Substitutions in a nanobody against a Motilimonas RelE/ParE family toxin

The starting design is a 123-residue nanobody (VHH) modelled against a type II toxin-antitoxin system RelE/ParE family toxin from Motilimonas. The direction of each change in binding comes from computation, as do the structures, and none of it has been checked by measurement.

Target sequence, possibly a single domain of the toxin: MNQEVRIEYTETFEQLTNNLISFMAHHMEEDKAIEKILATIEHFEDLVKENPLAAPLSLTLLDLGIKTLREYKYNGLRILYKIKEQEMTTIQCSVIISQRQDIERVLVDHCILYK

Starting nanobody: EVQLVESGGGLVQPGGSLRLSCAASGFTLMLLTLIGWVRRAPGKGEELVARIRVGFGKTYYADSVKGRFTISADISKNTAYLQMNSLRVEDTAVYYCARLIYGSFGDIPLDIWGQGTLVTVSS

The two are predicted to dock like this:
Amino acid sequence: MNQEVRIEYTETFEQLTNNLISFMAHHMEEDKAIEKILATIEHFEDLVKENPLAAPLSLTLLDLGIKTLREYKYNGLRILYKIKEQEMTTIQCSVIISQRQDIERVLVDHCILYK
Amino acid sequence: EVQLVESGGGLVQPGGSLRLSCAASGFTLMLLTLIGWVRRAPGKGEELVARIRVGFGKTYYADSVKGRFTISADISKNTAYLQMNSLRVEDTAVYYCARLIYGSFGDIPLDIWGQGTLVTVSS
Repeated sequence: MNQEVRIEYTETFEQLTNNLISFMAHHMEEDKAIEKILATIEHFEDLVKENPLAAPLSLTLLDLGIKTLREYKYNGLRILYKIKEQEMTTIQCSVIISQRQDIERVLVDHCILYK
Repeated sequence: EVQLVESGGGLVQPGGSLRLSCAASGFTLMLLTLIGWVRRAPGKGEELVARIRVGFGKTYYADSVKGRFTISADISKNTAYLQMNSLRVEDTAVYYCARLIYGSFGDIPLDIWGQGTLVTVSS
């Protein structure tokens, strides 16, 4: 509808969610890792549905010449998204990682830097 | 084509049970997919009775059905389910499966609806 914000998750985002669960399970119980990831995603969803521009452009990606990805940071995690303005404002989420992970390597490994 | 197809409705006596199924085609149920069941009774508006974030298993239930209905999903079968127990006459409605746009409850923003399956609780 005209005021609704659609949030969509790429296949890469889904894959990285599974990788993040595995990564965090080395440091905490898997159930706790899952709870933390879901809470972060839900906090993000509540924020961007009210304000798609709530998170700044990623400084790391700006240094790499990427000007379209915004970086939401919460609770030790990062979510990268971009905004598509078509019939409906769409928040396209492509990356979720721990703040401990190398974001540039993740983007290269998952072909996000190559259009 | 992206579709949700409901099945499992029918006529049942009060106190009975039914299990509704919602088969997805044209897209895959994934960890973050939100599936809900919405019902429309004659002369009434729409009510979101249950919602699940598929891969995380996190659920919500309307107060009117809490404790009696259970939503679930099976990613390997690309299908969501609504188990309805202790049915009452007021549960009579057309039940629609839907893919929801985002996780907040209150508004029912959705992008895909099924055709609906009729549940009649009578006697």

Numbering runs sequentially along each chain and follows no antibody scheme. The nanobody's CDR1 and CDR2 sit on a helical surface of the target. In CDR1, Met30 lies against target Glu14, Leu31 against Thr17, and Leu32 among Tyr9, Phe13, Glu14 and Ile41, and both leucines hydrogen bond to Glu14 through their backbones. In CDR2, Phe56 rests on target Ile34, Ile37 and Leu38, while Arg53 and Lys58 form salt bridges with target Glu45 and Glu42, respectively.

CDR3 reaches the target's N-terminal strand. Binder Ile101 touches target Arg6, which pairs with binder Asp111 but also lies near the like charge of binder Arg99. Binder Tyr102 meets target Ile7 and Lys49, and binder Ser104 hydrogen bonds to that lysine.

Trial 1 puts glycine in place of Ser104 in CDR3 and is predicted to be harmless. The hydrogen bond to target Lys49 gives way to a glancing contact, which suggests that this bond contributes little. The starting design remains the current lead.

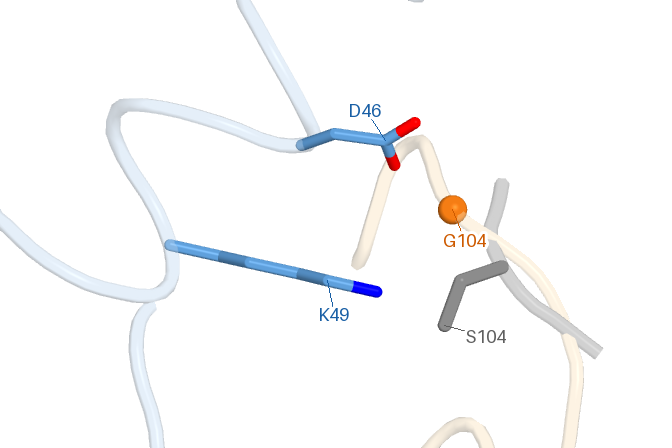
Glycine in place of Ser104 near target Asp46 and Lys49, with the old side chain gray, the new residue orange and target residues blue. The close-ups each come from a single predicted structure, whose polar contacts are dashed; the description keeps to bonds found in a majority of the models.

Trial 2, tyrosine in place of Ile101 in CDR3, is predicted to be helpful. Both residues lie against target Arg6, but tyrosine also hydrogen bonds to it. Next door, binder Tyr102 gains a backbone-to-backbone hydrogen bond with target Ile7, contact with Glu45 and a hydrogen bond to Asp46, so the benefit may come partly from a better seated loop. Tyr101 joins the current lead.

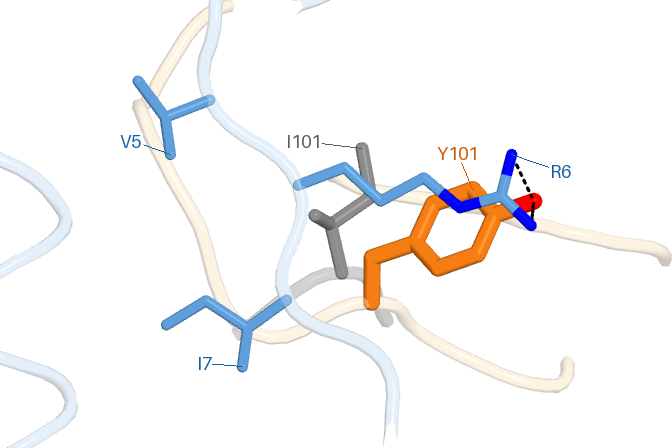
Tyrosine in place of Ile101, with target Val5, Arg6 and Ile7.

In trial 3, tryptophan in place of Phe56 in CDR2 is predicted to be harmful. The larger ring keeps target Ile34 and Leu38 but loses Ile37. Binder Leu31 also comes away from target Thr17, and binder Lys58 from target Leu38, as though the extra bulk disturbs the fit along the helices. Phe56 stays.

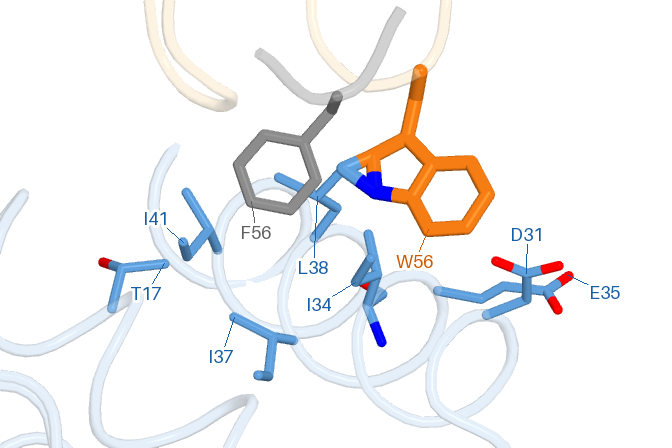
Tryptophan in place of Phe56, with target residues including Ile34, Ile37 and Leu38.

Trial 4 tries leucine in place of Arg53 in CDR2, which is predicted to be very harmful. Arginine forms a salt bridge with target Glu45, which the short, uncharged leucine cannot make. That loss is a plausible cause, but the variant has no reliable modelled placement from which to read new contacts. Arg53 is kept.

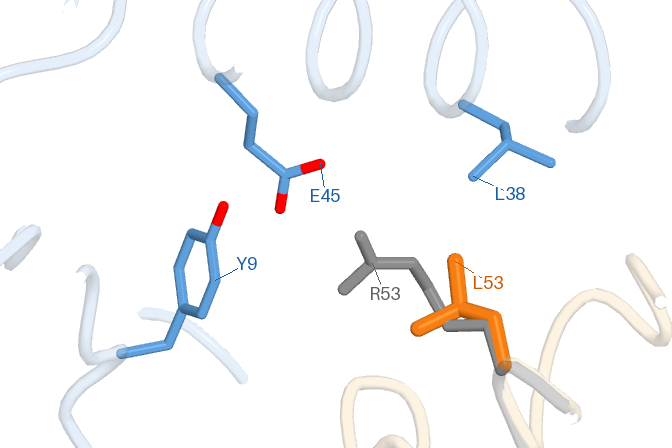
Leucine in place of Arg53, laid onto the earlier design's pose beside target Tyr9, Leu38 and Glu45.

Tryptophan in place of Tyr102 in CDR3, trial 5, is predicted to be neutral. The tyrosine's hydrogen bonds to target Ile7 and Asp46 disappear, while tryptophan bonds to the backbone of Val5 and lies against Ile7, Glu45 and Lys49. Binder Ser104 switches its hydrogen bonding from target Val5 to Asp46, and binder Asp107 gains a salt bridge with target Lys49. Gains and losses appear to cancel, and the current lead is unchanged.

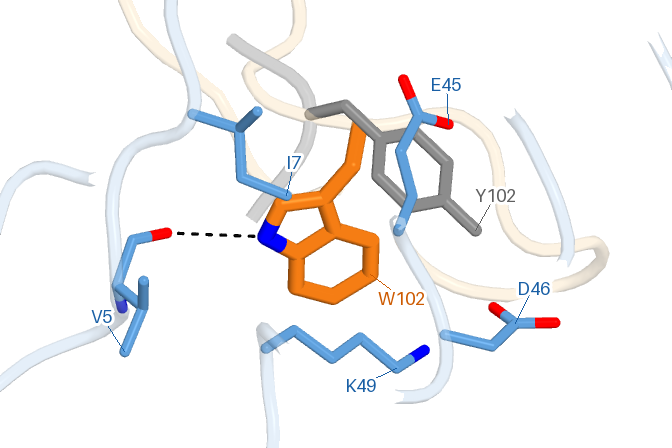
Tryptophan in place of Tyr102, with target Val5, Ile7, Glu45, Asp46 and Lys49.

Trial 6 puts valine in place of Tyr102 and is predicted to be helpful. Valine gives up the hydrogen bond to target Asp46, but keeps the backbone bond with Ile7 and the contact with Glu45, and also nestles against Ile7. Target Arg6 forms a salt bridge with binder Asp111 again and loses its hydrogen bond with binder Tyr101. Beta-branched residues favor an extended backbone, which may suit pairing with the target strand. Val102 is carried forward alongside Tyr101.

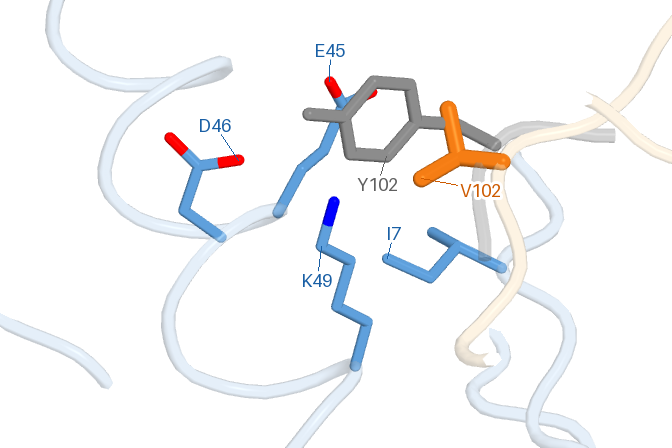
Valine in place of Tyr102, with target Ile7, Glu45, Asp46 and Lys49.

In trial 7, histidine in place of Val102 is predicted to be harmful. Histidine touches target Ile7 and Tyr9 but lacks valine's backbone bond with Ile7 and its contact with Glu45. Binder Ser104 also loses a hydrogen bond to the backbone of target Val5, and binder Asp111 its salt bridge with target Arg6. Looser pairing along the strand is the likely cost, and Val102 stays.

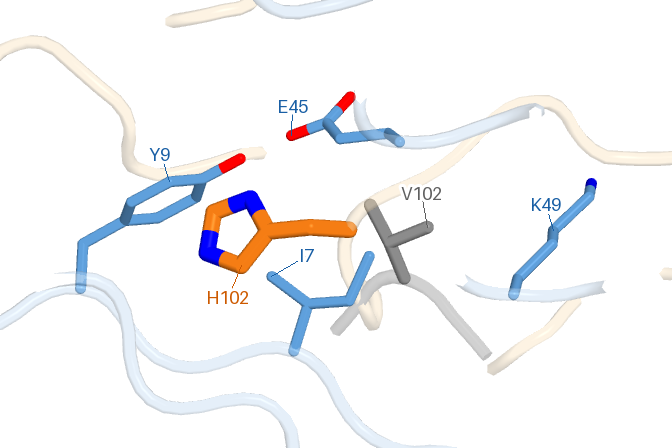
Histidine in place of Val102, with target Ile7, Tyr9, Glu45 and Lys49.

Trial 8, phenylalanine in place of Arg53, is predicted to be very harmful. The nanobody cannot be placed on the target with confidence, so its new contacts are unknown. An aromatic ring seems unable to stand in for the charge pairing with target Glu45, and the substitution is dropped.

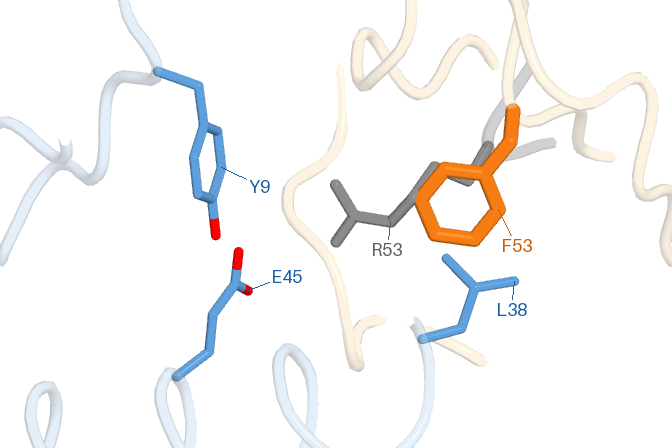
Phenylalanine in place of Arg53, with target Tyr9, Leu38 and Glu45.

Trial 9 sets tyrosine in place of Arg53 and is likewise predicted to be very harmful. Tyrosine does reach target Glu45, making a hydrogen bond where arginine makes a salt bridge. Taken with leucine and phenylalanine, this suggests that the site needs a positive charge and that a neutral donor falls short. The current lead keeps Arg53.

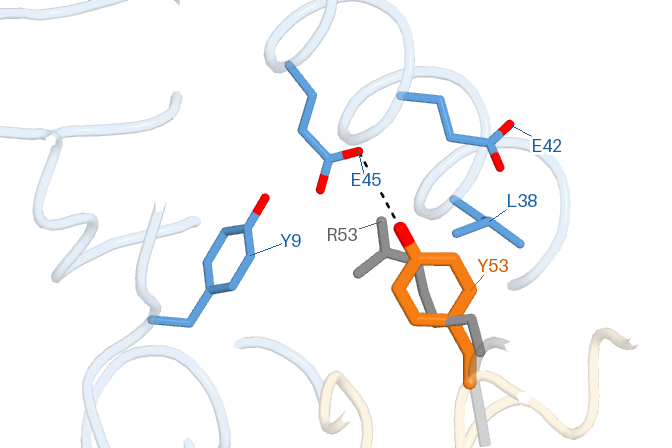
Tyrosine in place of Arg53, with target Tyr9, Leu38, Glu42 and Glu45.

Arginine in place of Met30 in CDR1, trial 10, is predicted to be harmless. Arginine preserves the contact with target Glu14 and extends to Glu11, forming a salt bridge. The new pair brings no clear gain, perhaps because its attraction only repays the cost of shedding water and ordering flexible side chains. Met30 stays.

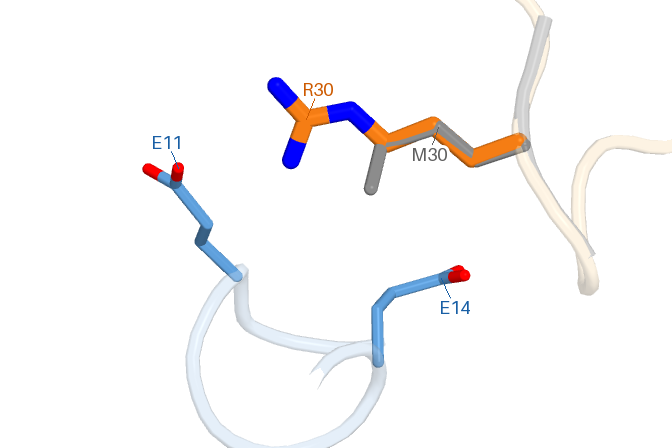
Arginine in place of Met30, with target Glu11 and Glu14.

In trial 11, lysine in place of Leu32 in CDR1 is predicted to be very harmful. Leucine fits among target Tyr9, Phe13, Glu14 and Ile41, with its backbone bonded to Glu14, whereas the lysine variant yields no dependable binding arrangement. A charge is probably costly to bury in this largely hydrophobic spot. Leu32 is retained.

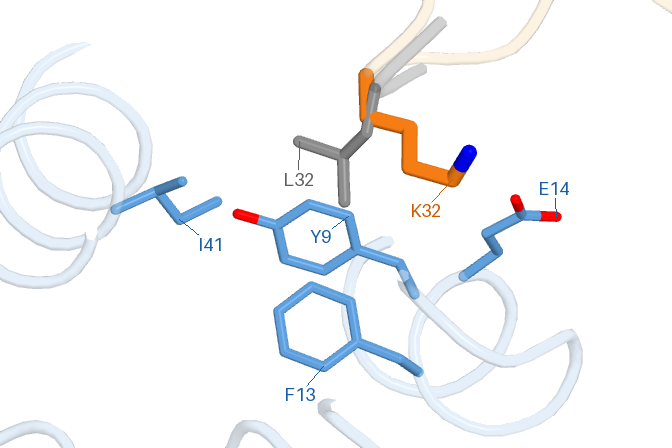
Lysine in place of Leu32, with target Tyr9, Phe13, Glu14 and Ile41.

Trial 12 tries leucine in place of Val102, which is predicted to be harmful. Leucine still touches target Glu45 but loses both the packing and the backbone bond with Ile7. Since both side chains are hydrophobic, valine's compact, beta-branched shape seems to make the difference. Val102 remains.

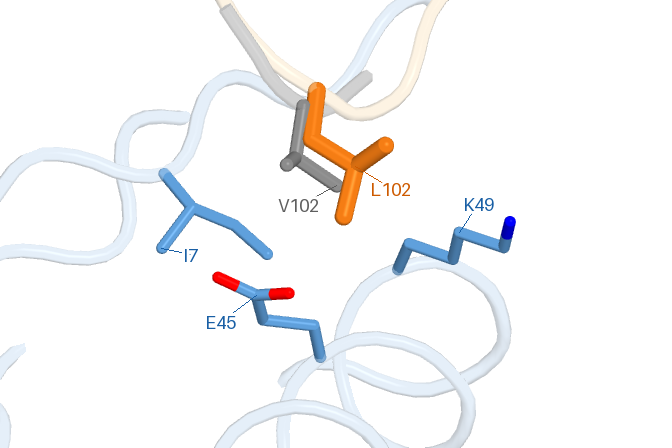
Leucine in place of Val102, with target Ile7, Glu45 and Lys49.

Trial 13, tryptophan in place of Leu31 in CDR1, is predicted to be very helpful. The backbone bond to target Glu14 and the contact with Thr17 persist, and the indole now spreads over Asn18, Ile21 and Ile34, with a hydrogen bond to Asn18. Binder Phe56 also gains contact with target Ile41. A broad ring carrying a hydrogen bond donor appears well matched to this partly polar, partly hydrophobic helical surface. Trp31 joins Tyr101 and Val102 in the current lead.

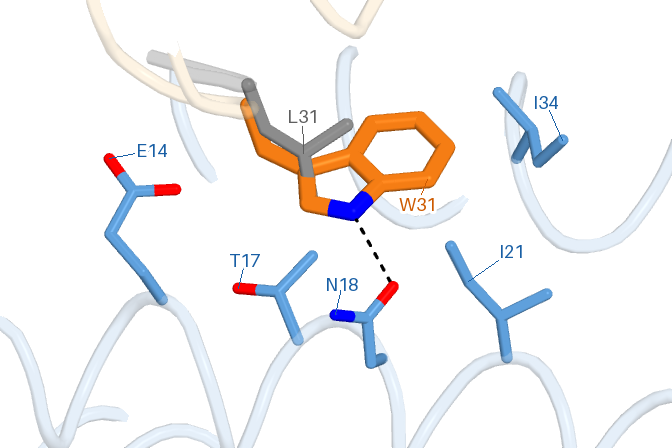
Tryptophan in place of Leu31, with target Glu14, Thr17, Asn18, Ile21 and Ile34.

In trial 14, aspartate in place of Tyr101 is predicted to be neutral. Where tyrosine simply leans on target Arg6, aspartate adds a salt bridge to it and touches Ile7, and binder Ile108 gains contact with target Glu4 and Arg6. The new negative charge also sits near target Glu8, however, and that repulsion may offset the gains. Tyr101 stays.

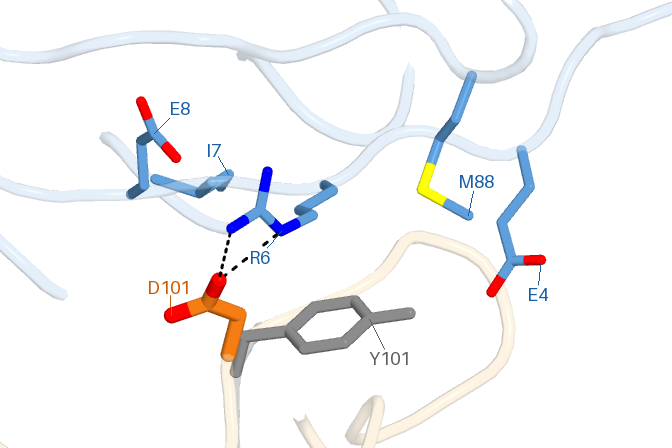
Aspartate in place of Tyr101, with target Glu4, Arg6, Ile7, Glu8 and Met88.

Trial 15 puts tyrosine in place of Phe56 and is predicted to be very harmful. The ring holds on to target Ile34 and Leu38 but loses Ile37 and Ile41. As with tryptophan, a larger ring bearing a polar group seems to fit this hydrophobic patch poorly. Phe56 is kept.

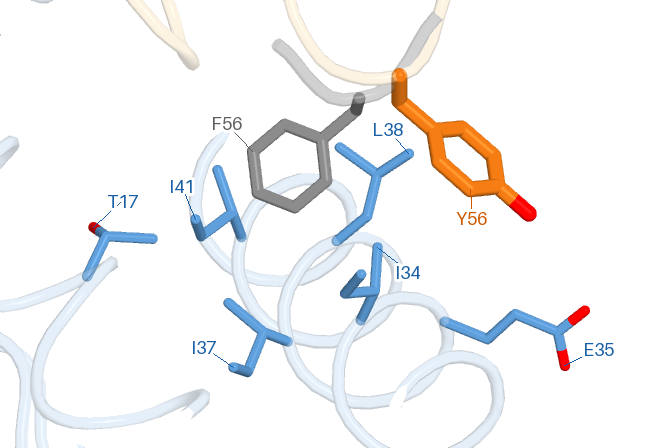
Tyrosine in place of Phe56, with target residues including Ile34, Ile37, Leu38 and Ile41.

Valine in place of Phe105 in CDR3, trial 16, is predicted to be harmless. Phenylalanine lies along Gln3 and Glu4 in the target's N-terminal loop, while valine reaches only Glu4. Covering these polar residues with a ring apparently adds little. The current lead does not change.

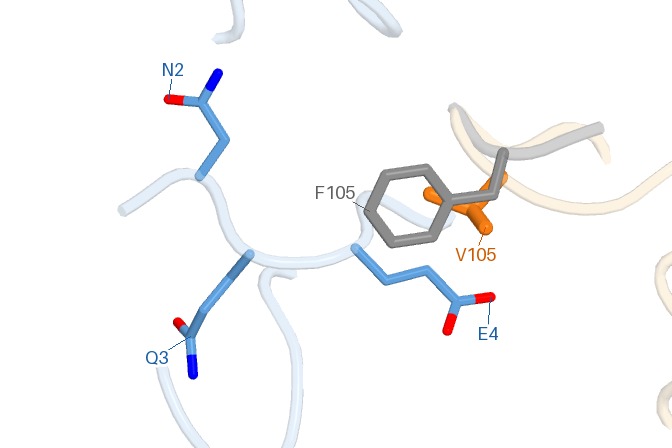
Valine in place of Phe105, with target Asn2, Gln3 and Glu4.

In trial 17, serine in place of Trp31 is predicted to be harmful. Only the backbone bond to target Glu14 survives, as the small side chain leaves Thr17, Asn18, Ile21 and Ile34 uncovered. Binder Phe56 also loses target Ile41. A gained contact between binder Asp111 and target Arg6 does not seem to compensate, and Trp31 stays.

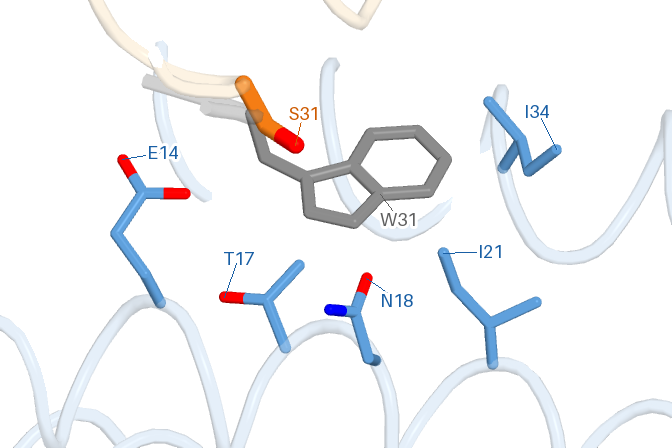
Serine in place of Trp31, with target Glu14, Thr17, Asn18, Ile21 and Ile34.

Trial 18, phenylalanine in place of Trp31, is predicted to be very harmful. Phenylalanine retains the backbone bond to target Glu14 and touches Asn18 and Ile21, but loses Thr17, Ile34 and the hydrogen bond to Asn18. Aromatic character alone appears insufficient, although the contacts do not explain why it fares worse than serine. Trp31 is retained.

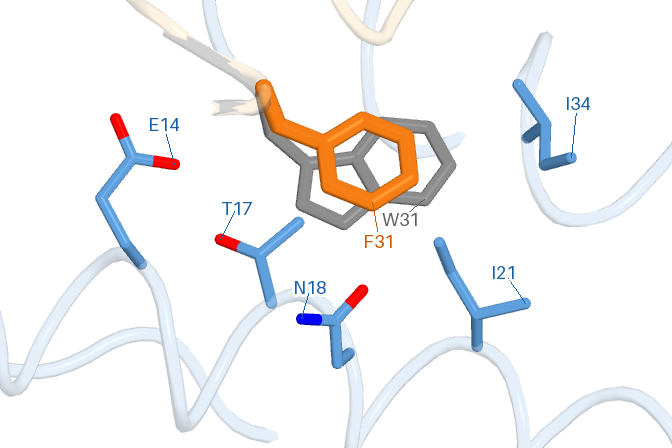
Phenylalanine in place of Trp31, with target Glu14, Thr17, Asn18, Ile21 and Ile34.

Trial 19 tries serine in place of Asp111 in CDR3, which is predicted to be harmless. In the current lead the aspartate only grazes target Arg6, so there is probably little to lose when serine makes no lasting contact. Binder Tyr101 gains a hydrogen bond to target Arg6, and binder Ile108 meets target Glu4, without a clear net benefit. Asp111 stays.

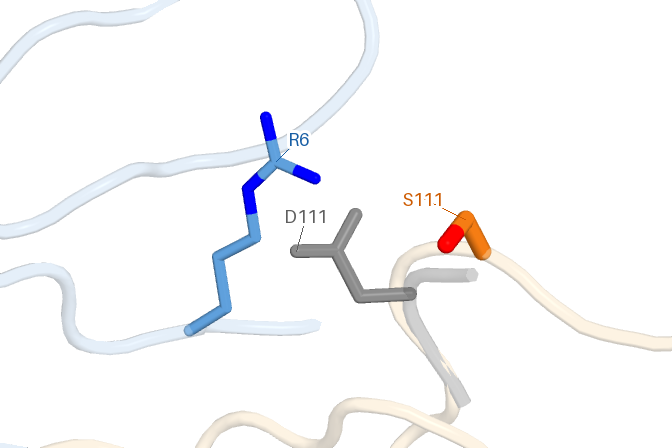
Serine in place of Asp111, with target Arg6.

The best design in the series is the one from trial 13, with tryptophan in place of Leu31, tyrosine in place of Ile101 and valine in place of Tyr102. It is predicted to bind far better than the starting design, and its interface is modelled with confidence.

Final nanobody: EVQLVESGGGLVQPGGSLRLSCAASGFTLMWLTLIGWVRRAPGKGEELVARIRVGFGKTYYADSVKGRFTISADISKNTAYLQMNSLRVEDTAVYYCARLYVGSFGDIPLDIWGQGTLVTVSS

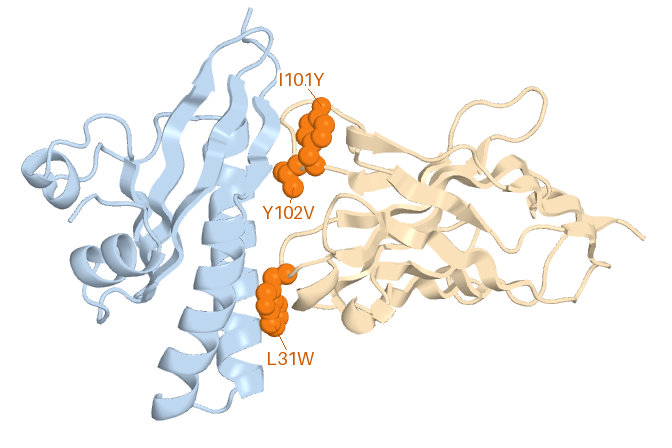
The whole final complex, with the target pale blue, the binder pale orange and the side chains that differ from the start as orange spheres.

On this target's helices, the predictions favor closely fitted hydrophobic side chains with a positive charge beside them. Binder position 31 does best with tryptophan, which spans target Thr17, Ile21 and Ile34 and hydrogen bonds to Asn18. Position 32 favors leucine against target Tyr9, Phe13 and Ile41, position 56 phenylalanine against target Ile34, Ile37, Leu38 and Ile41, and position 53 arginine opposite target Glu45. Binder Lys58 also pairs with target Glu42, though no trial tests it.

Along the target's strand, the predictions favor backbone pairing, with a compact valine at binder position 102 against target Ile7 and the backbone of binder Ser104 against target Val5. Position 101 prefers a side chain capable of polar contact with target Arg6, with tyrosine and aspartate performing about equally. Binder positions 30, 104, 105 and 111 each tolerate the one substitution tried. The changes the predictions argue against are a neutral residue at 53, lysine at 32, a larger or more polar ring at 56, a smaller side chain than tryptophan at 31, and a bulkier one than valine at 102.